The target was cell division protein ZapA from Minwuia.

Target sequence: MPHVTVSINGRDHVIGCGEGEEDRVRQLAAFVDKRATELVDGGMKVPDARLMMMTALMIADELATAYEELDAARAGGGSDGEANDGRAREIADRLEALAERMESFSSTG

Starting nanobody, numbered sequentially along the chain: EVQLVESGGGVVQPGGSLRLSCVASRIIRGISFMAWYRQTPGNQRDWLATITRRGNTFYADSVKGRFTVSRDNAKNTVYLQMNSLRPEDTALYYCRDLRESYWGQGTLVTVSS

Co-folded model of the target and the binder:
């Protein structure tokens, strides 16, 4: 099984992936890294776990917004748009709940 | 192009309170993740608080328990209630929509004895 090493906010991670997925994993990690770095450069100085949860929430929010825009472009299919929008909002809600749990989580690994 | 306007700053004595407002204009989809920052001359902006689209809040340790962030989505407005103010809270206060890279001009808060 192939492995890739990626860097997110200056911390390396080794990730196992499917054969031929190495470049895709690198691209996704670079996207996450850019978001995390933007938060730190904007002045957010928090522990890494909290930073990653805020980064995940930003990405989930962008996804939810994209689904809302897609639903608006499909106009007249309100039930279809509501289903897509609800899915993205549900993902964002679950990430926010996870962030709260992780902030209470002791770093005992 | 979104424009953010902070207001509500002023001069207050230590222990006092102020409520800052941040109004977004020219916004099509409403405000999303909103955050408050402050800056003193010669320093980088410091993050203070974030409020998510659903109203969940996160605070820097330096202001937790004293500051409260809230939002009114119908008015595209976010607020920062600042209580128990200290001289070290003197700064220019900014809001930001975390989807955008723009900063407003800020609102000045001066806490003087």
């Amino acid at each position: 099984m192939p492995h890739v090493t990626v860097s997110i906010n200056g911390r390396d991670h080794v990730i196992g992936c499917g054969e031929g997925e190495e470049d895709r994993v690198r691209q996704l990690a670079a996207f996450v890294d850019k978001r995390a770095t933007e938060l730190v450069d904007g002045g957010m100085k928090v522990p890494d776990a909290r930073l990653m949860m805020m980064t995940a929430l930003m990405i989930a929010d962008e996804l939810a917004t994209a689904y809302e825009e897609l639903d608006a472009a499909r106009a007249g299919g309100g039930s279809d748009g509501e289903a897509n929008d609800g899915r993205a909002r549900e993902i964002a809600d679950r990430l926010e709940a996870l962030a709260e749990r992780m902030e209470s989580f002791s770093s005992t690994g | 192009e979104v424009q953010l306007v902070e207001s509500g700053g002023g001069v207050v004595q230590p222990g006092g309170s102020l409520r800052l407002s941040c109004v977004a204009s020219r916004i099509i989809r409403g405000i999303s993740f909103m955050a408050w920052y402050r800056q003193t001359p010669g320093n980088q902006r410091d993050w203070l608080a974030t409020i998510t689209r659903r109203g969940n809040t996160f605070y820097a340790d330096s202001v937790k328990g004293r500051f409260t962030v809230s939002r009114d989505n119908a008015k595209n407005t976010v607020y920062l209630q600042m209580n128990s103010l200290r001289p070290e809270d003197t700064a220019l206060y900014y809001c930001r929509d975390l989807r955008e890279s723009y900063w407003g001009q800020g609102t000045l808060v001066t806490v003087s004895s």

All structures and binding effects described here were predicted by computation, and none was measured.

## Design 1: position 53

The mutation was R to Y at binder position 53, in CDR2. In short, it likely weakened binding. It exchanged a flexible, positive side chain for an aromatic ring, but neither version could be placed reliably on the target, so contacts offered no explanation. The starting sequence remained the template.

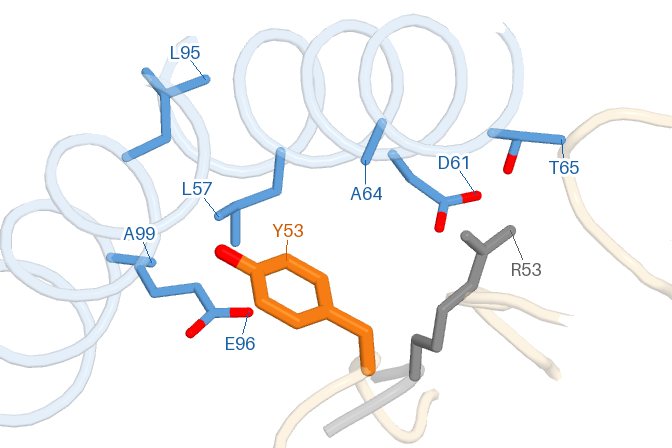
R to Y at position 53 near target L57, D61 and T65, with the old side chain gray, the new one orange and target residues blue. In every panel, a dashed line is a polar contact in that particular model; the discussion ignores those that don't recur across predictions.

## Design 2: positions 52 and 53

The variant combining T to S at position 52 with R to Y at position 53 showed reduced predicted binding. Serine kept threonine's hydroxyl without its methyl group, and this did not rescue the tyrosine. The binding mode was still unresolved, and both mutations were dropped.

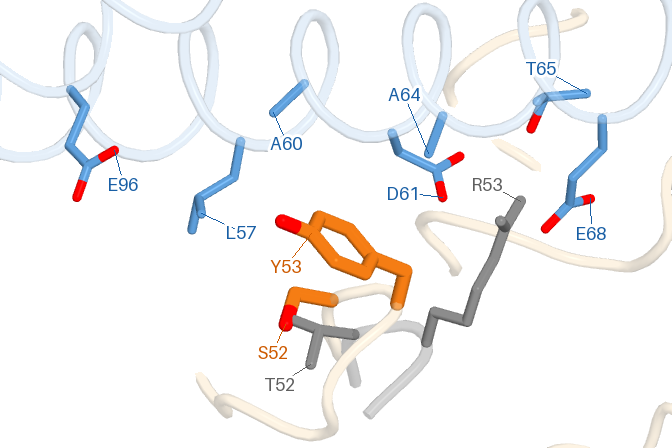
T to S at position 52 and R to Y at position 53, with target L57, D61 and T65.

## Design 3: positions 32 and 53

For S to E at position 32, in CDR1, together with R to Y at position 53, predicted binding was lower. The pair made the binder more negative, but without a dependable model of the complex, charge could not be established as the cause. The template was unchanged.

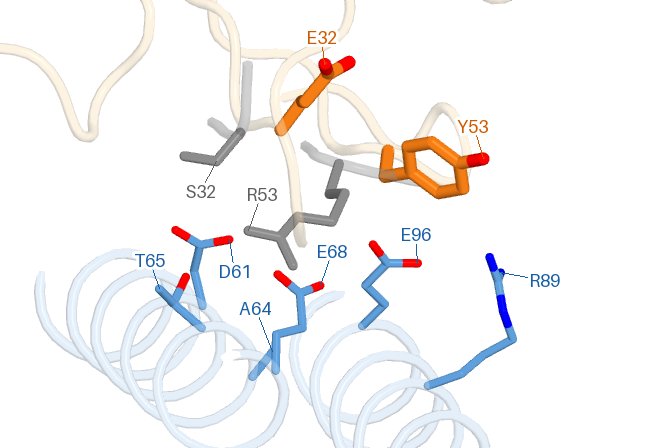
S to E at position 32 and R to Y at position 53, with target D61, T65 and E68.

## Design 4: position 56

Mutating N to I at position 56, in CDR2, gave a binder predicted to be tighter than the template. A credible binding mode now emerged, with I56 lightly touching target L57 and D61. A branched hydrocarbon plausibly suited the leucine better than a polar amide had, although such faint contact explained the gain only partly. This design became the template.

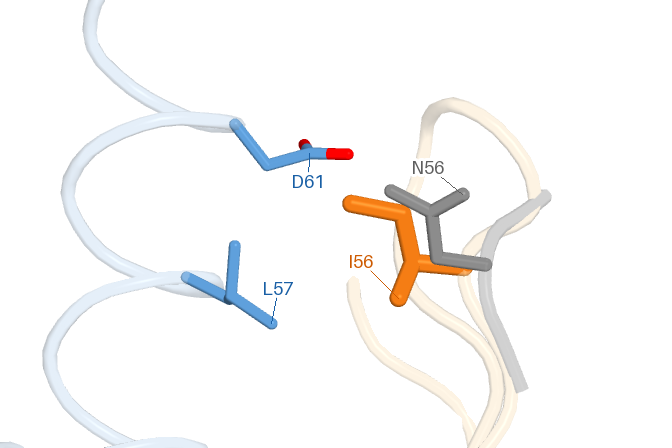
N to I at position 56 with target L57 and D61, the old binder overlaid on the new pose.

## Design 5: position 99

The short version for R to I at position 99, in CDR3, was likely no change in binding. R99 had formed a salt bridge with target E38 while lying near the like-charged target R35. I99 lost both the attraction and the repulsion, and only grazed target R35, M58 and E62.

Elsewhere, binder D46 gained a salt bridge to target K45, and binder F33 and Y37 gained packing, but binder T52 and R54 lost their hydrogen bonds to target D61. These changes may have cancelled out. The template kept R99.

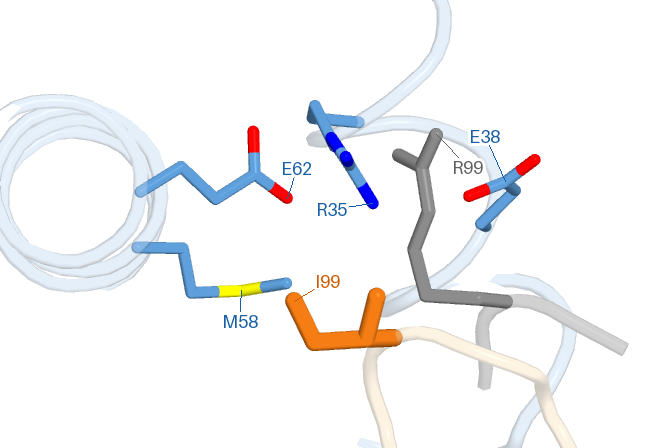
R to I at position 99, with target R35, E38, M58 and E62.

## Design 6: position 58

The variant with F to G at position 58, in CDR2, showed reduced binding in the prediction. The phenyl ring had rested against target M54 and L57, and with glycine the complex could no longer be modelled reliably. The ring probably served as a hydrophobic anchor, and it was retained.

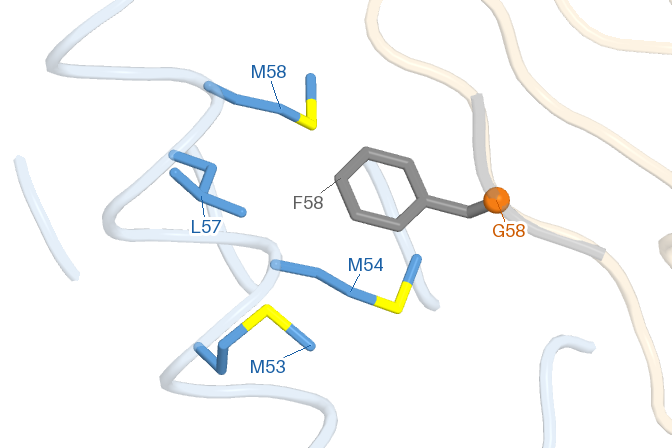
F to G at position 58 with target M53, M54, L57 and M58, the variant overlaid on the earlier pose.

## Design 7: positions 30 and 53

For G to R at position 30, in CDR1, combined with R to Y at position 53, computed binding was higher. G30 had made no consistent contact, whereas R30 just reached target E69, placing a positive charge near an acid. Y53 lay against target T65, as R53 had, and binder F58 gained contact with target M53.

The tyrosine had fared poorly in the starting sequence, which hinted that R30 or the presence of I56 mattered, but R30 was never tested alone. Both mutations entered the template.

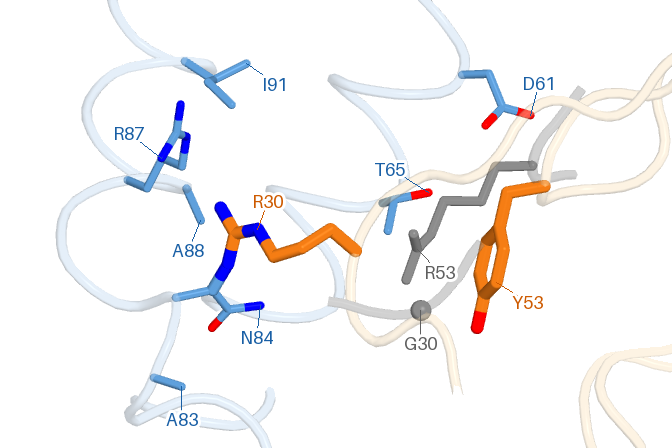
G to R at position 30 and R to Y at position 53, with target residues including D61 and T65.

## Design 8: position 52

Evaluated alone, T to S at position 52 produced a binder predicted to be looser than the template. T52 had both packed against and hydrogen-bonded to target D61, while S52 kept only the packing. In these surroundings, threonine's methyl group may have helped orient the hydroxyl. The mutation was not kept.

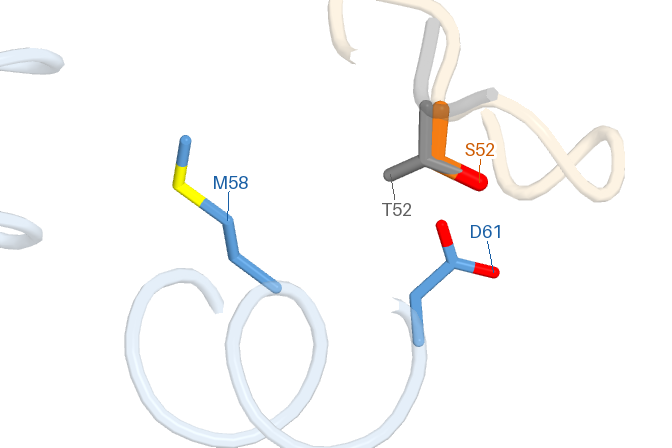
T to S at position 52, with target M58 and D61.

## Design 9: positions 33 and 52

Here F to A at position 33, in CDR1, accompanied T to S at position 52. In brief, binding was likely better. F33 had lain against target M58, D61 and E62, whereas A33 only brushed M58. S52 now hydrogen-bonded to target D61 and packed against both it and M58, and binder I56 settled against D61.

Because serine alone had been unfavorable in the same template, the alanine accounted for the reversal. Removing the ring may have let CDR2 sit closer to the target helix. Both mutations were carried forward.

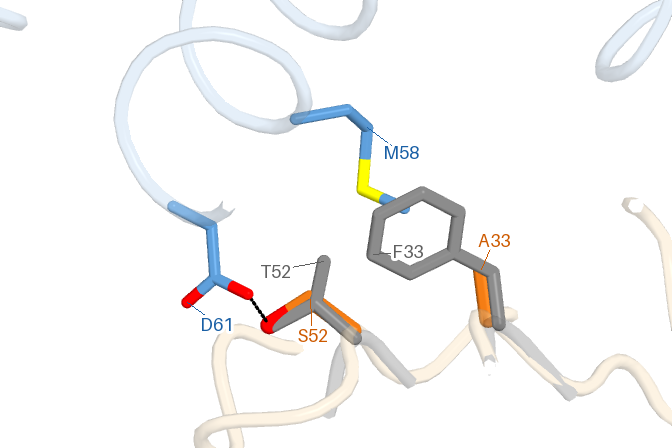
F to A at position 33 and T to S at position 52 with target M58 and D61, the old binder overlaid on the new pose.

## Design 10: positions 96 and 99

The variant with R to H at position 96 and R to W at position 99, both in CDR3, showed greatly reduced predicted binding. R96 had packed against target D41 and hydrogen-bonded to its backbone, but the shorter H96 made no lasting contact. W99 traded salt bridges with target E38 and E62 for packing on target F31, R35 and E62, and binder T50 gained contact with target M58.

The added packing apparently could not offset losing two positive charges beside an acidic surface. Neither mutation was adopted.

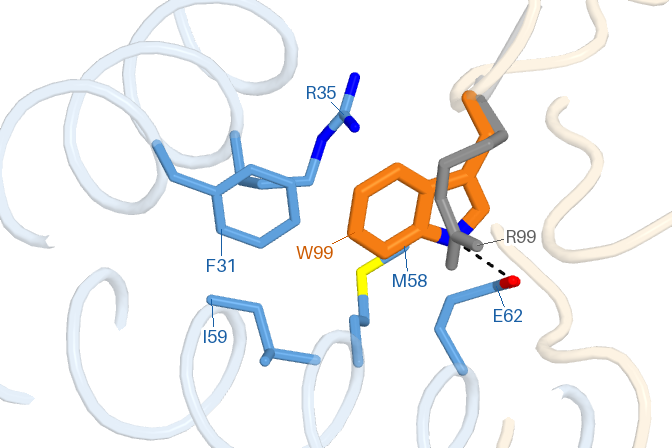
R to W at position 99 with target F31, R35 and E62, the old binder overlaid on the new pose.

## Design 11: positions 54 and 98

For R to H at position 54, in CDR2, with L to N at position 98, in CDR3, predicted binding was about steady. H54 preserved the backbone hydrogen bond to target D61. It replaced arginine's salt bridge to target E68 with hydrogen bonds to D61 and E68, and packed more broadly along the helix. N98, like leucine, only skimmed target E38 and L39.

Binder I56 and R96 gained some packing, but R96 lost its hydrogen bond to target D41. The exchanges appeared to balance, and the template stood.

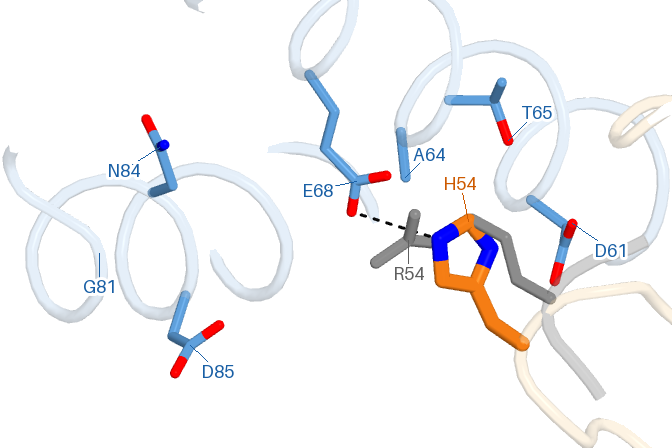
R to H at position 54, with target D61, A64, T65 and E68.

## Design 12: positions 54 and 98

The pair R to K at position 54 and L to F at position 98 yielded a binder predicted to be far looser than the template. K54 kept the salt bridge to target E68 but lost the backbone hydrogen bond to target D61 and the contact with target A64. F98 pressed against target E38 and L39, while binder R96 lost its hydrogen bond to target D41 and binder W103 left target G42.

The larger ring may have displaced neighboring residues, although the two effects could not be separated. Both mutations were discarded.

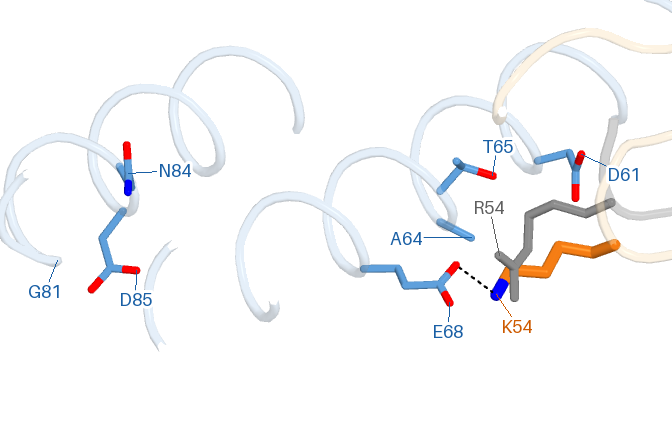
R to K at position 54, with target D61, A64, T65 and E68.

## Design 13: positions 50 and 56

The mutations were T to R at position 50 and I to L at position 56, both in CDR2. Put briefly, binding was likely much worse. T50 had sat at the edge of target L39 and M44, and I56 against target D61, but the variant had no reliable placement. A long, charged arginine may have suited that hydrophobic spot poorly, though leucine's different branching could also have contributed. The template was retained.

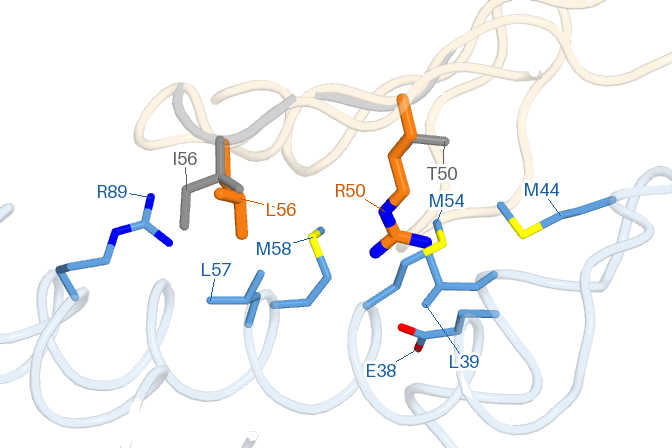
T to R at position 50 and I to L at position 56 with target L39, M44 and L57, the variant overlaid on the earlier pose.

## Design 14: positions 54 and 98

The variant carrying R to G at position 54 and L to Y at position 98 showed weaker modelled binding. G54 kept the backbone hydrogen bond to target D61 but gave up arginine's packing and its salt bridge to target E68. Y98 packed against target L39 and M58, and binder R96 again lost its hydrogen bond to target D41.

As in design 12, an aromatic residue at position 98 added contact within a less favorable design, suggesting limited room there. The pair was set aside.

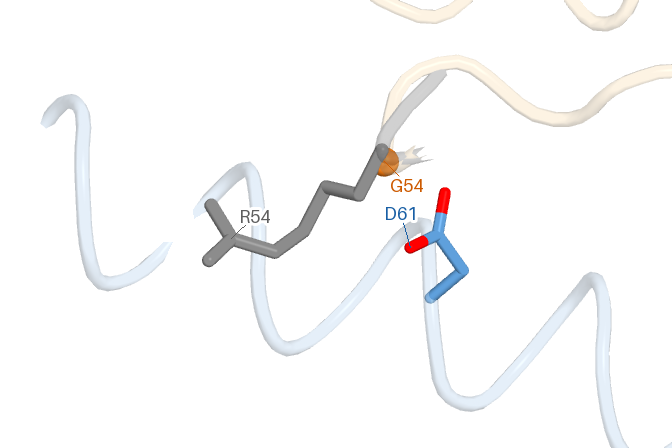
R to G at position 54 with target D61, the old binder overlaid on the new pose.

## Design 15: positions 33 and 99

For A to M at position 33 with R to D at position 99, predicted binding was far lower. No dependable binding mode remained. Aspartate put a negative charge where R99 had paired with target E38 and E62, and methionine restored bulk where A33 had just met target M58. Either could have been disruptive, and neither was kept.

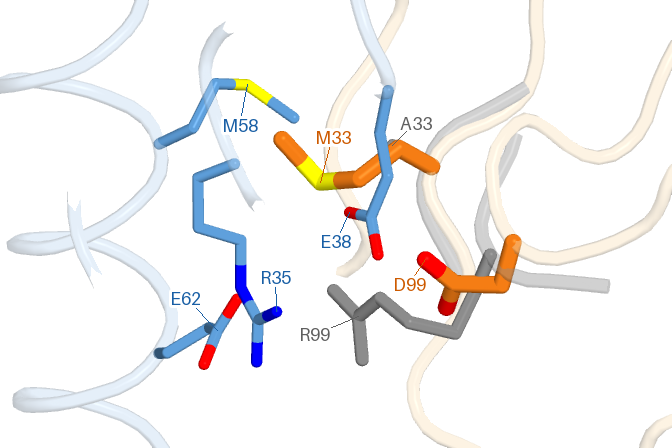
A to M at position 33 and R to D at position 99 with target R35, E38, M58 and E62, the variant overlaid on the earlier pose.

## Design 16: positions 54 and 96

Combining R to G at position 54 with R to K at position 96 gave a binder predicted to be tighter than the template. G54 again retained only the backbone hydrogen bond to target D61. K96 replaced arginine's hydrogen bond to the backbone of target D41 with a salt bridge to its side chain, and packed against target D41 and G42. Binder S101 gained a hydrogen bond to D41, and binder Y37 gained one to the backbone of target M44.

This polar network plausibly drove the gain, although lysine was not tested alone. The design became the template.

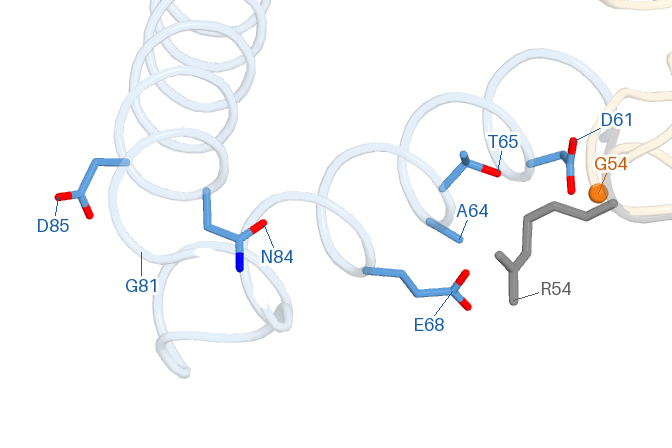
R to G at position 54, with target D61, A64, T65 and E68.

## Design 17: position 58

The short version for F to L at position 58 was likely much poorer binding. Binder F58 had covered a hydrophobic patch formed by target M53, M54, L57 and M58. With leucine, the binder could not be positioned with confidence, suggesting that a smaller aliphatic group could not replace the flat ring. Phenylalanine stayed.

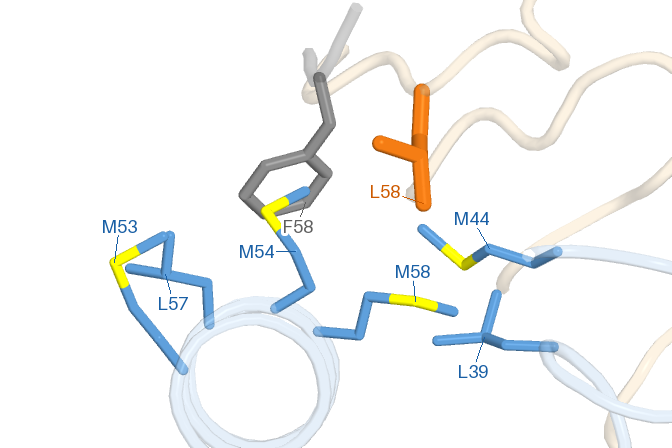
F to L at position 58, with target M53, M54, L57 and M58.

## Design 18: position 52

The variant with S to R at position 52 showed sharply reduced predicted binding. S52 had fitted against target M58 and D61 and hydrogen-bonded to the latter, whereas R52 left the binding mode unresolved. Although its charge complemented D61, arginine was probably too large for the site. The template kept serine.

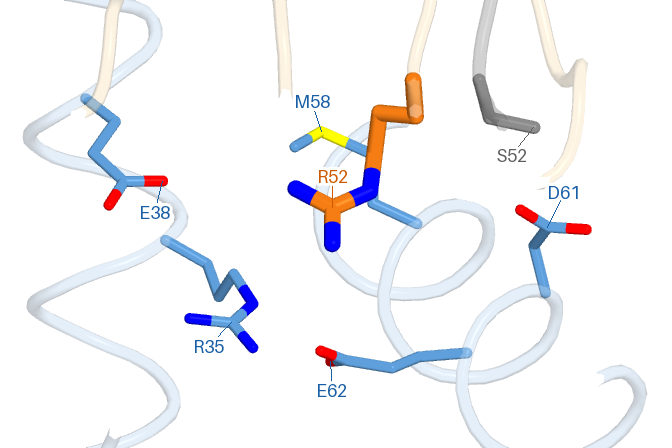
S to R at position 52, with target M58, D61 and E62.

## Design 19: position 58

For F to M at position 58, computed binding was much lower. The ring's packing against target M53, M54, L57 and M58 gave way to an uncertain placement. Methionine was hydrophobic but flexible, and like glycine and leucine it lacked the broad, rigid face that this patch seemed to need. The mutation was rejected.

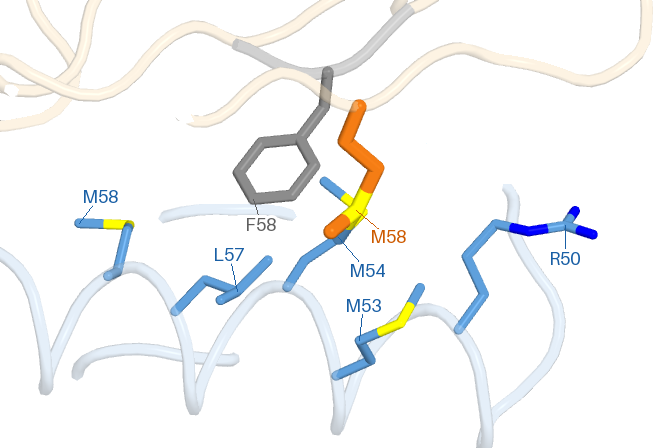
F to M at position 58, with target R50, M53, M54, L57 and M58.

## The resulting binder

Design 16 was the best overall, with this sequence: EVQLVESGGGVVQPGGSLRLSCVASRIIRRISAMAWYRQTPGNQRDWLATISYGGITFYADSVKGRFTVSRDNAKNTVYLQMNSLRPEDTALYYCKDLRESYWGQGTLVTVSS

It differed from the start at R30, A33, S52, Y53, G54, I56 and K96. Its predicted binding was far better, and its interface was modelled with moderate confidence.

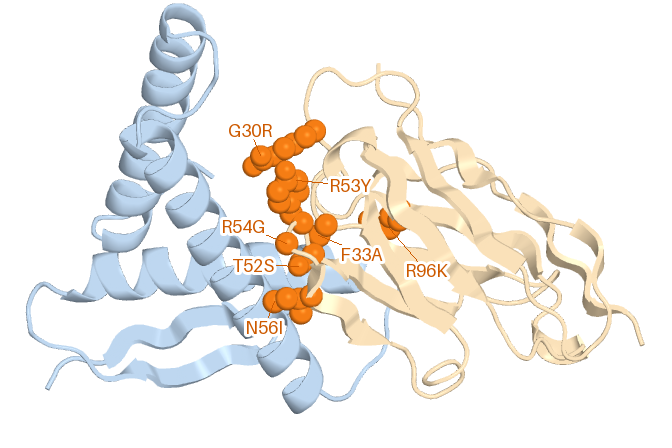
The whole final complex, with the target pale blue, the binder pale orange and side chains that differ from the start as orange spheres.

## What the predictions favored

The predictions favored a hydrophobic core, with binder F58 on target M53, M54, L57 and M58, and framework W47 on target M44, V46 and M54. Beside it, target D61 was best served by a small hydroxyl at binder position 52 paired with alanine at 33, a backbone hydrogen bond from position 54, and packing from I56. Position 54 did not require a side chain. Binder Y53 rested on target T65, and the backbone of binder Y59 hydrogen-bonded to target R50.

Around this core, positive side chains met the target's acids: binder R30 with E69, K96 with D41, and R99 with E38 and E62, although isoleucine at 99 had been tolerated in an early template. Binder Y37, S101 and W103 held the target segment from D41 to M44, and binder L98 lay against target L39.

The clearest changes to avoid were replacing F58 with a non-aromatic residue and putting arginine at position 52. On weaker evidence from paired mutations, the predictions also disfavored arginine at 50, bulk at 33, aromatic rings at 98, an acid at 99, and removing both positive charges at 96 and 99.